# Substitutions in a nanobody modelled against a LysR family regulator

The target was a LysR family transcriptional regulator from the PVC group.

Target sequence: MLQMTTTLSEVKPKCKLWLTSQTRQSPFGDGKWRLLKAIDQTGSLKAATELLGISYRKAWGDLKNVQTLLGADLIEKHRGGKQGGTTCLTPLGKKWLDAYTNFRSDIDTAMTTAYDKHIKELNTN

Starting nanobody, numbered sequentially along the chain: EVQLQASGGGLVQPGGSLRLSCAASGIEVIFFDMSWYRQAPGKQREVVATISIFNSINYQDSVEGRFTISRDMAKNTVYLQMNSLKPEDTAVYFCNAESDGPRPKNYWGQGTQVTVSS

Backbone model:
């Protein structure tokens, strides 16, 4: 029985984006953005991975790889707190988070404009 | 367990206003594309408004300028402020949360009835 999952006749555009390099490695993309945002919100890499439903080991490896590719840290760990350690964004990490957010917002706008111009009329019967 | 609780519907005269609320539990709304959909009797469900995880907002042409979607992170709630309501806005309104992360997720709330009539 089709219920709340029925797709509307009017479709909407979506995309996934990532930055890439000559080596085809992805130093930053939607996935790493989500991770940095979750770290910024929770103050903990562990809590961020639980929020996102991904493994801690994968998240740590992804962060290590992107920091290596960029040659700079995006997160920093603080040990010896009340709960043990905390994790927060470096100033560069916050700059990447903010810049990527604005980049994707501009892309969403452009994508909607292009969809309206070239595709939307196909759904108007 | 994820729940999206839509509320705020009701009966209103043309030109009136309503604010719909979608209170989320089990997820953080800032990590989802949040949308309001509506379905009138005998019509297909249609998207009314969307706010993306990147803060991009889009409206259906027929509601732009009259409806406003917003988020309140402290209450983990998404709103649809509906002004200058018209009889054609009569429908059941549904809240939707969608994520394209490594484990894609799509959640629907229960609908709330909006009726605009004199």
């Amino acid at each position: 029985m089709l219920q709340m999952t029925t797709t509307l006749s009017e479709v909407k555009p979506k995309c996934k984006l990532w930055l890439t390099s000559q080596t085809r490695q992805s130093p930053f993309g939607d996935g790493k953005w989500r991770l940095l945002k979750a770290i910024d919100q929770t103050g903990s890499l562990k809590a961020a991975t639980e929020l996102l439903g991904i493994s801690y080991r994968k998240a740590w490896g992804d962060l290590k790889n992107v920091q290596t590719l960029l040659g700079a840290d995006l997160i920093e760990k603080h040990r010896g707190g009340k709960q043990g350690g905390t994790t927060c964004l470096t100033p560069l990490g916050k700059k990447w988070l903010d810049a990527y957010t604005n980049f994707r917002s501009d892309i969403d706008t452009a994508m909607t404009t292009a969809y309206d111009k070239h595709i939307k009329e196909l759904n108007t019967n | 367990e994820v729940q999206l609780q839509a509320s705020g519907g009701g009966l209103v005269q043309p030109g009136g206003s309503l604010r719909l609320s979608c209170a989320a539990s089990g997820i953080e709304v800032i990590f989802f594309d949040m949308s309001w959909y509506r379905q009138a009797p005998g019509k297909q469900r249609e998207v009314v408004a969307t706010i993306s995880i990147f803060n991009s907002i889009n409206y259906q042409d027929s509601v732009e300028g009259r409806f406003t979607i917003s988020r309140d992170m402290a209450k983990n709630t998404v709103y649809l402020q509906m002004n200058s309501l018209k009889p054609e806005d009569t429908a059941v309104y549904f809240c939707n949360a969608e994520s394209d992360g490594p484990r894609p997720k799509n959640y629907w709330g229960q609908g709330t009835q909006v009726t605009v009539s004199s």

Every structure described here, and every gain, loss or lack of effect, was estimated by computation rather than measured.

Step 1. F31Y+I53L changed the binder's F31, in CDR1, which lay against target K37, A38, L51 and L52, and I53, in CDR2, which rested on target W33. The pair was expected to hurt, and the starting design remained the parent. The variant could not be placed reliably on the target. The added hydroxyl or the shifted branch point may have disturbed the packing, but their effects could not be separated.

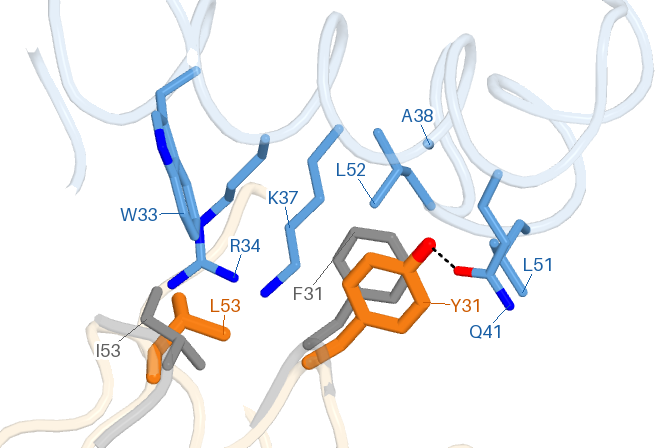
F31Y+I53L beside target W33, K37, A38, L51 and L52, with old side chains in gray, new ones in orange and target residues in blue. Throughout, dashed lines are the polar contacts of just the one model drawn; some don't hold up in repeat predictions, and the text doesn't count them.

Step 2. I30L+S56E replaced I30 in CDR1, which touched target K37 and Q41, and S56 in CDR2, which sat against target D108. This was expected to hurt badly, and the parent was kept. No dependable binding arrangement emerged. Repulsion between the glutamate and target D108 was a plausible cause, although I30L may have contributed.

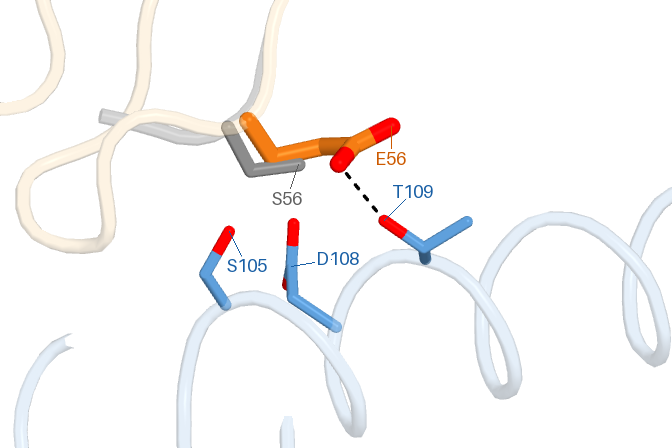
S56E with target S105, D108 and T109.

Step 3. S56L+D100E altered the same serine beside target D108, along with D100 in CDR3, which only grazed target R34. The expected effect was neutral, and neither substitution was retained. L56 still packed against target D108, while binder S52 lost its hydrogen bond to that aspartate and binder F31 picked up target R34. Position 56 apparently had room for a medium-sized, uncharged side chain.

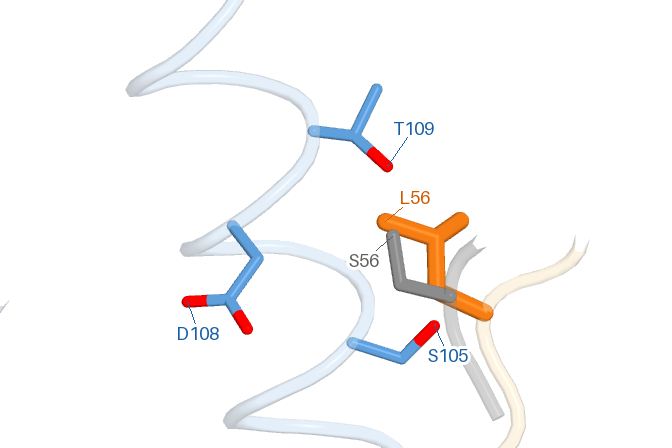
S56L alongside target S105, D108 and T109.

Step 4. F31I+S56W+G101S changed the ring lying on target K37, A38, L51 and L52, the serine at target D108, and a CDR3 glycine with no lasting target contact. Together they were expected to hurt severely, so the parent stood. The modelled complex was too uncertain to interpret. Losing the ring at 31, crowding at 56 or restricting the CDR3 backbone could each have mattered.

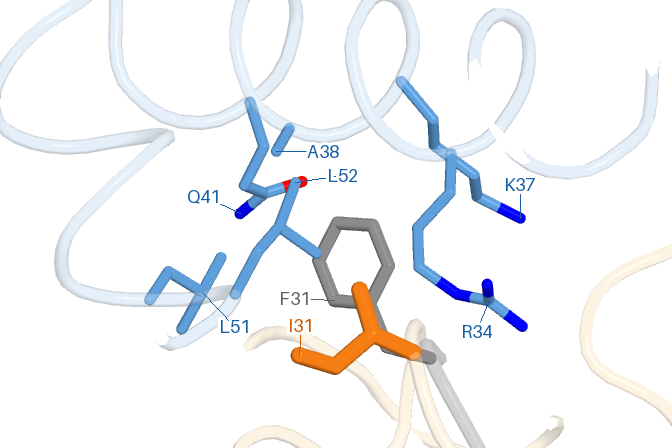
F31I among target R34, K37, A38, L51 and L52.

Step 5. S35T+S52Y replaced S35 in CDR1, which scarcely reached target K12, and S52 in CDR2, which hydrogen-bonded to target D108. The pair was expected to help, and this variant became the parent. T35 now packed against target K12, while Y52 lay on target M111 and T112 and hydrogen-bonded to the backbone of P13. In the binder's framework, Y37 and R45 engaged target E10, and R45 made a backbone hydrogen bond with target S9, although binder I30 lost target Q41. The tyrosine probably helped by spanning the target's helix and loop, and the threonine by adding a methyl against the lysine, but neither was tested alone.

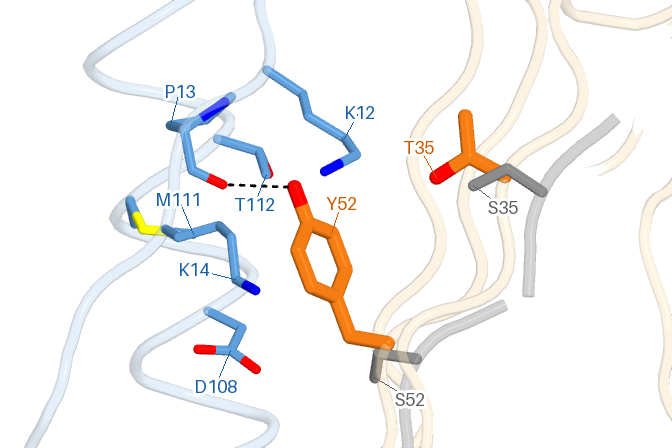
S35T+S52Y with target K12, P13, D108, M111 and T112.

Step 6. T35R+S56E+Y59K put charges at T35, which packed on target K12, at S56, which touched target D108 and hydrogen-bonded to T109, and at Y59 in CDR2, which brushed target K120. The combination was expected to hurt greatly and was dropped. The variant had no trustworthy placement. Each new side chain would have faced a target residue of like charge, so repulsion was a reasonable guess.

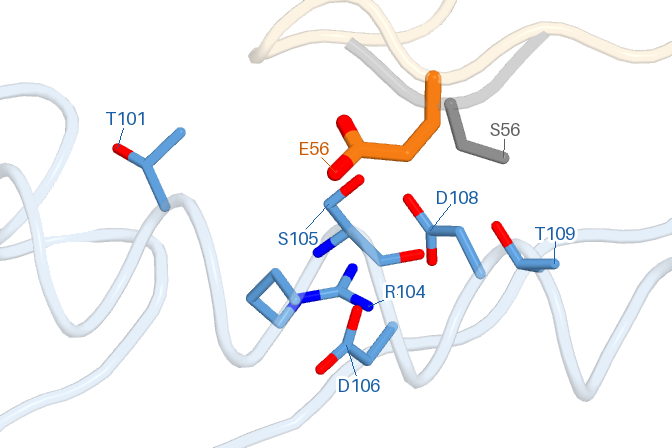
S56E overlaid on the parent's pose, near target S105, D106, D108 and T109.

Step 7. F54T+N55R changed neighbours in CDR2. F54 nestled among target D30, W33, Y100 and R104, with a backbone hydrogen bond to S105, while N55 only skimmed target T101 and S105. The substitutions were expected to hurt badly, and the parent stayed. T54 touched target W33, R104 and S105 but no longer D30 or Y100, and R55 found no stable partner. CDR1 also shifted its contacts, with E28 losing target Q41 and L51, and F31 losing target L52. Threonine was probably too small to fill the space left by the ring.

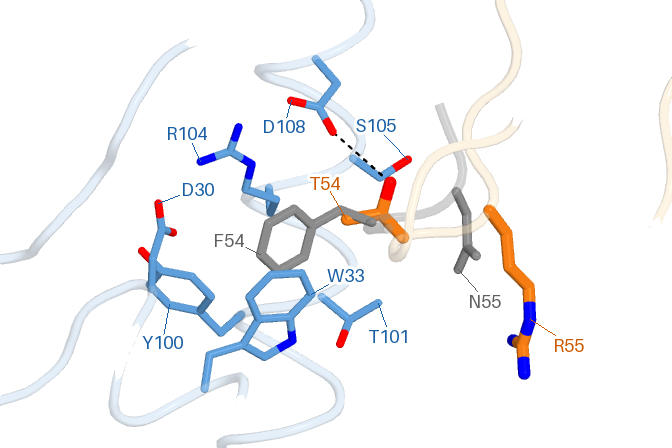
F54T+N55R among target D30, W33, Y100, R104 and S105.

Step 8. I30N+S56A+R103G replaced I30, on target K37, S56, on target D108 and hydrogen-bonded to T109, and R103 in CDR3, which hydrogen-bonded to the backbone of target G53. These were expected to help, and all three passed into the new parent. N30 kept target K37 and added a hydrogen bond to Q41, A56 still touched target D108, and G103 made no persistent contact. The amide at 30 may have suited its polar surroundings, and the hydrogen bonds from 56 and 103 seemed dispensable, but the gain belonged to the set.

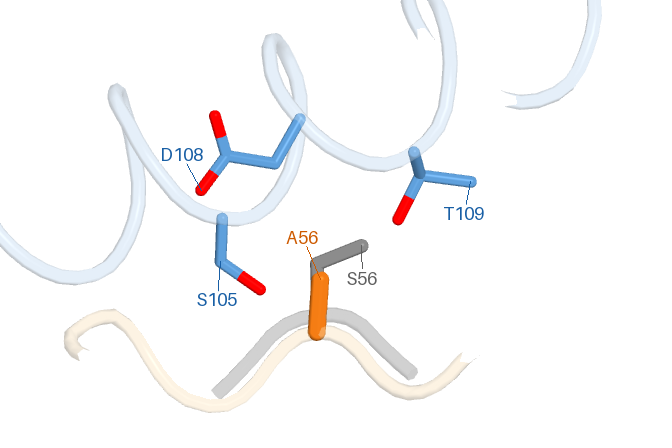
S56A next to target S105, D108 and T109.

Step 9. I53V+N58H changed the CDR2 residues resting on target W33 and T112, respectively. The pair was expected to help and was carried forward. V53 held on to target W33, while H58 kept target T112 and reached D116, packing against it and forming a hydrogen bond. Binder T50 and D100 lost their packing on target K12 and K16, respectively. The imidazole's longer reach toward the carboxylate was a likely benefit, though the smaller valine may also have fitted better.

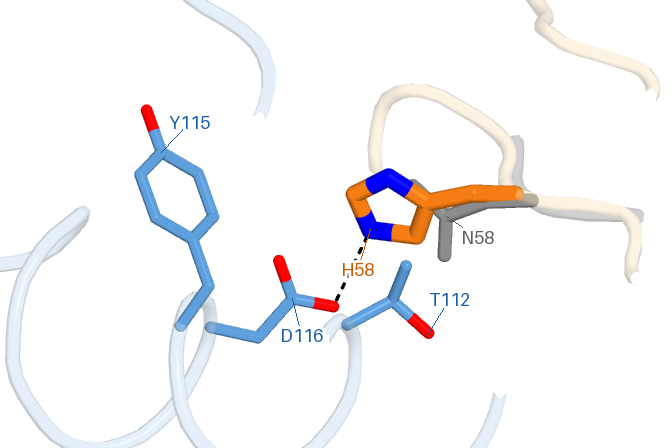
N58H with target T112, Y115 and D116.

Step 10. F54Q+N55S+E98K altered the ring among target D30, W33, Y100 and R104, the asparagine lightly touching target T101 and S105, and E98 in CDR3, which formed salt bridges with target K12 and K14. This set was expected to hurt severely and was discarded. Q54 hydrogen-bonded to target D108 but lost D30 and Y100, S55 had no regular contact, and K98 only grazed target K12. Reversing a charge beside the target's lysines and removing the aromatic packing probably both carried a cost.

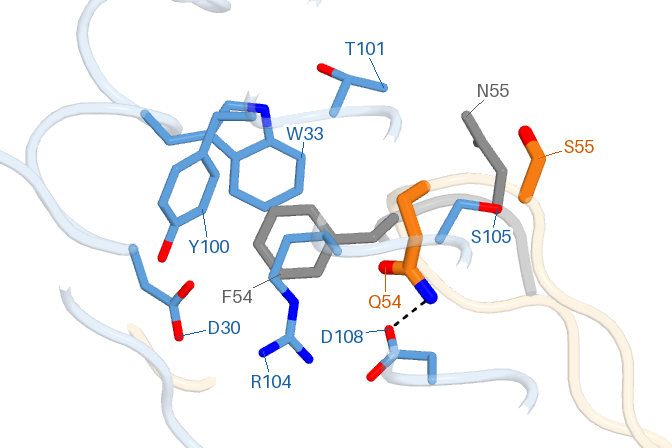
F54Q+N55S near target D30, W33, Y100, R104 and D108.

Step 11. F31I+D100E replaced F31, which in this parent covered target R34, K37, A38, L51 and L52, and binder D100, now salt-bridged to target K14. The change was expected to hurt, leaving the parent in place. I31 kept target K37 and L51 and made a backbone hydrogen bond with R34, but lost A38 and L52. E100 gave up the salt bridge and lay against target K16. Poorer coverage of the hydrophobic patch, the lost ion pair or both could have explained the result.

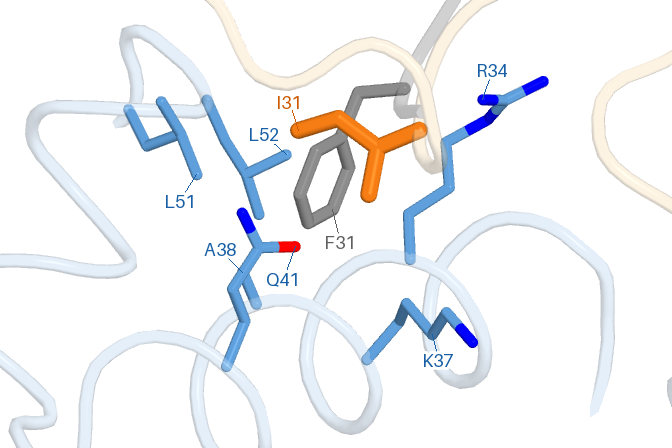
F31I facing target R34, K37, A38, L51 and L52.

Step 12. F31G+T35N changed the phenylalanine on that same patch and the threonine against target K12. The pair was expected to hurt and was not kept. G31 made only glancing contact with target K37, whereas N35 still packed on target K12. Binder D33 gained a salt bridge to that lysine, but binder E28 and V47 lost target L51 and E10, respectively. Uncovering the patch seemed the likelier cause, although T35N was not isolated.

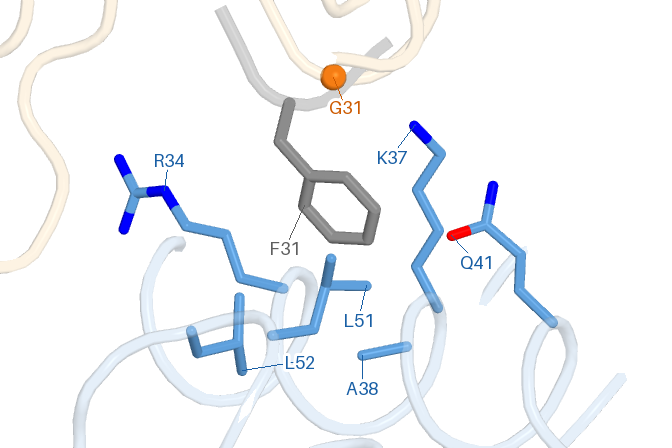
F31G with target R34, K37, A38, L51 and L52.

Step 13. F31W+T50F enlarged both the ring on target R34, K37, A38, L51 and L52 and the CDR2 threonine that just reached target K12. This was expected neither to help nor to hurt, so the parent was retained. W31 covered the whole patch and hydrogen-bonded to target Q41, and F50 packed on target K12 and T112. However, binder N30 lost its own bond to target Q41, and binder E28 lost target L51. The patch seemed to accept a larger ring, with gains and losses roughly cancelling.

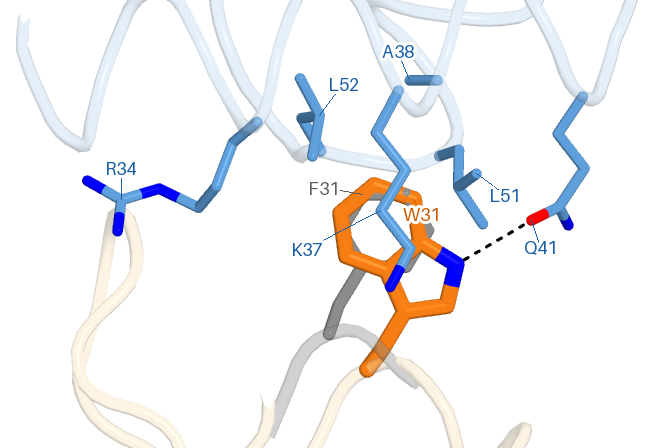
F31W beside target R34, K37, A38, Q41, L51 and L52.

Step 14. Y52D+N55D replaced the tyrosine linking target M111 and T112 to the P13 backbone, and the asparagine at the edge of target T101 and S105. The substitutions were expected to hurt and were set aside. D52 lost the tyrosine's contacts and sat close to target D108, while D55 merely brushed target S105. Lost packing and repulsion between carboxylates were the probable reasons.

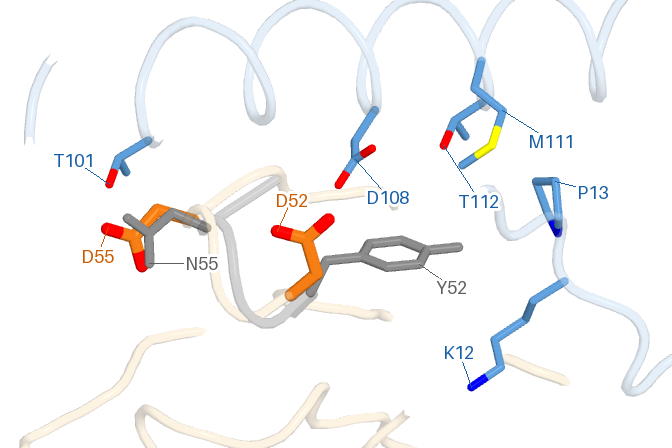
Y52D+N55D near target P13, T101, D108, M111 and T112.

Step 15. Y52I+A56Q changed the tyrosine on target P13, M111 and T112 and the alanine against target D108. The pair was expected to hurt greatly, and the parent was unchanged. No reliable complex was available to show why. An isoleucine side chain could not have supplied the tyrosine's hydrogen bond, and glutamine may have fitted poorly at 56.

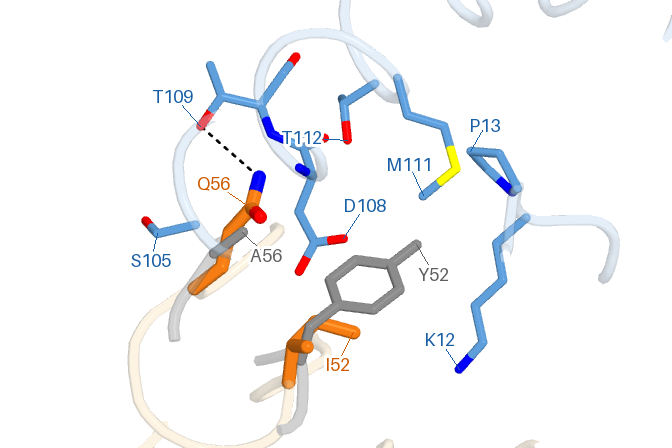
Y52I+A56Q with target P13, D108, T109, M111 and T112.

The best design was the one from step 9, carrying I30N+S35T+S52Y+I53V+S56A+N58H+R103G. Together these substitutions were expected to help greatly relative to the start, and the interface was modelled with confidence.

Final sequence: EVQLQASGGGLVQPGGSLRLSCAASGIEVNFFDMTWYRQAPGKQREVVATIYVFNAIHYQDSVEGRFTISRDMAKNTVYLQMNSLKPEDTAVYFCNAESDGPGPKNYWGQGTQVTVSS

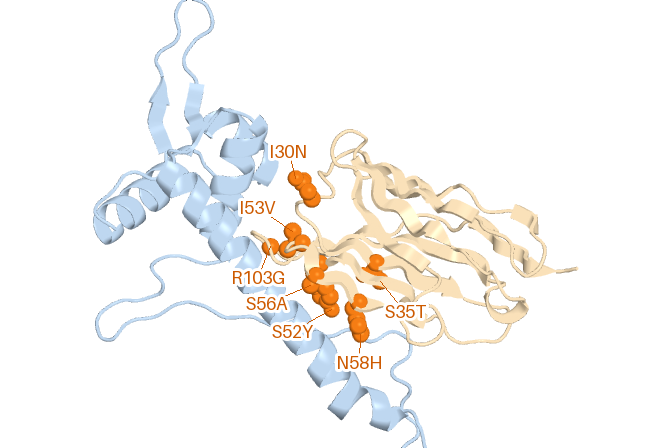
The whole final complex, with the target in pale blue, the binder in pale orange and side chains that differ from the start as orange spheres.

The predictions favored aromatic side chains at binder positions 31, 52 and 54. Phenylalanine at 31 covered the patch around target A38, L51 and L52, where tryptophan was also tolerated. Tyrosine at 52 joined target M111 and T112 to the P13 backbone, and phenylalanine at 54 lay among target W33, Y100 and R104, with a compact valine at 53 also on W33.

Around these rings, they favored hydrogen-bonding side chains at 30 and 58, facing target Q41 and D116, threonine at 35 against target K12, and a small, uncharged residue at 56. The binder's acidic D33, E98 and D100 met the target's K12 and K14 region, while framework Y37, R45 and V47 held the target loop at S9 and E10. Although substitutions were always tested in groups, the predictions argued against exchanging the rings for non-aromatic residues, placing acids at 52 or 56 near target D108, or placing bases at 35 or 98 near the target's lysines.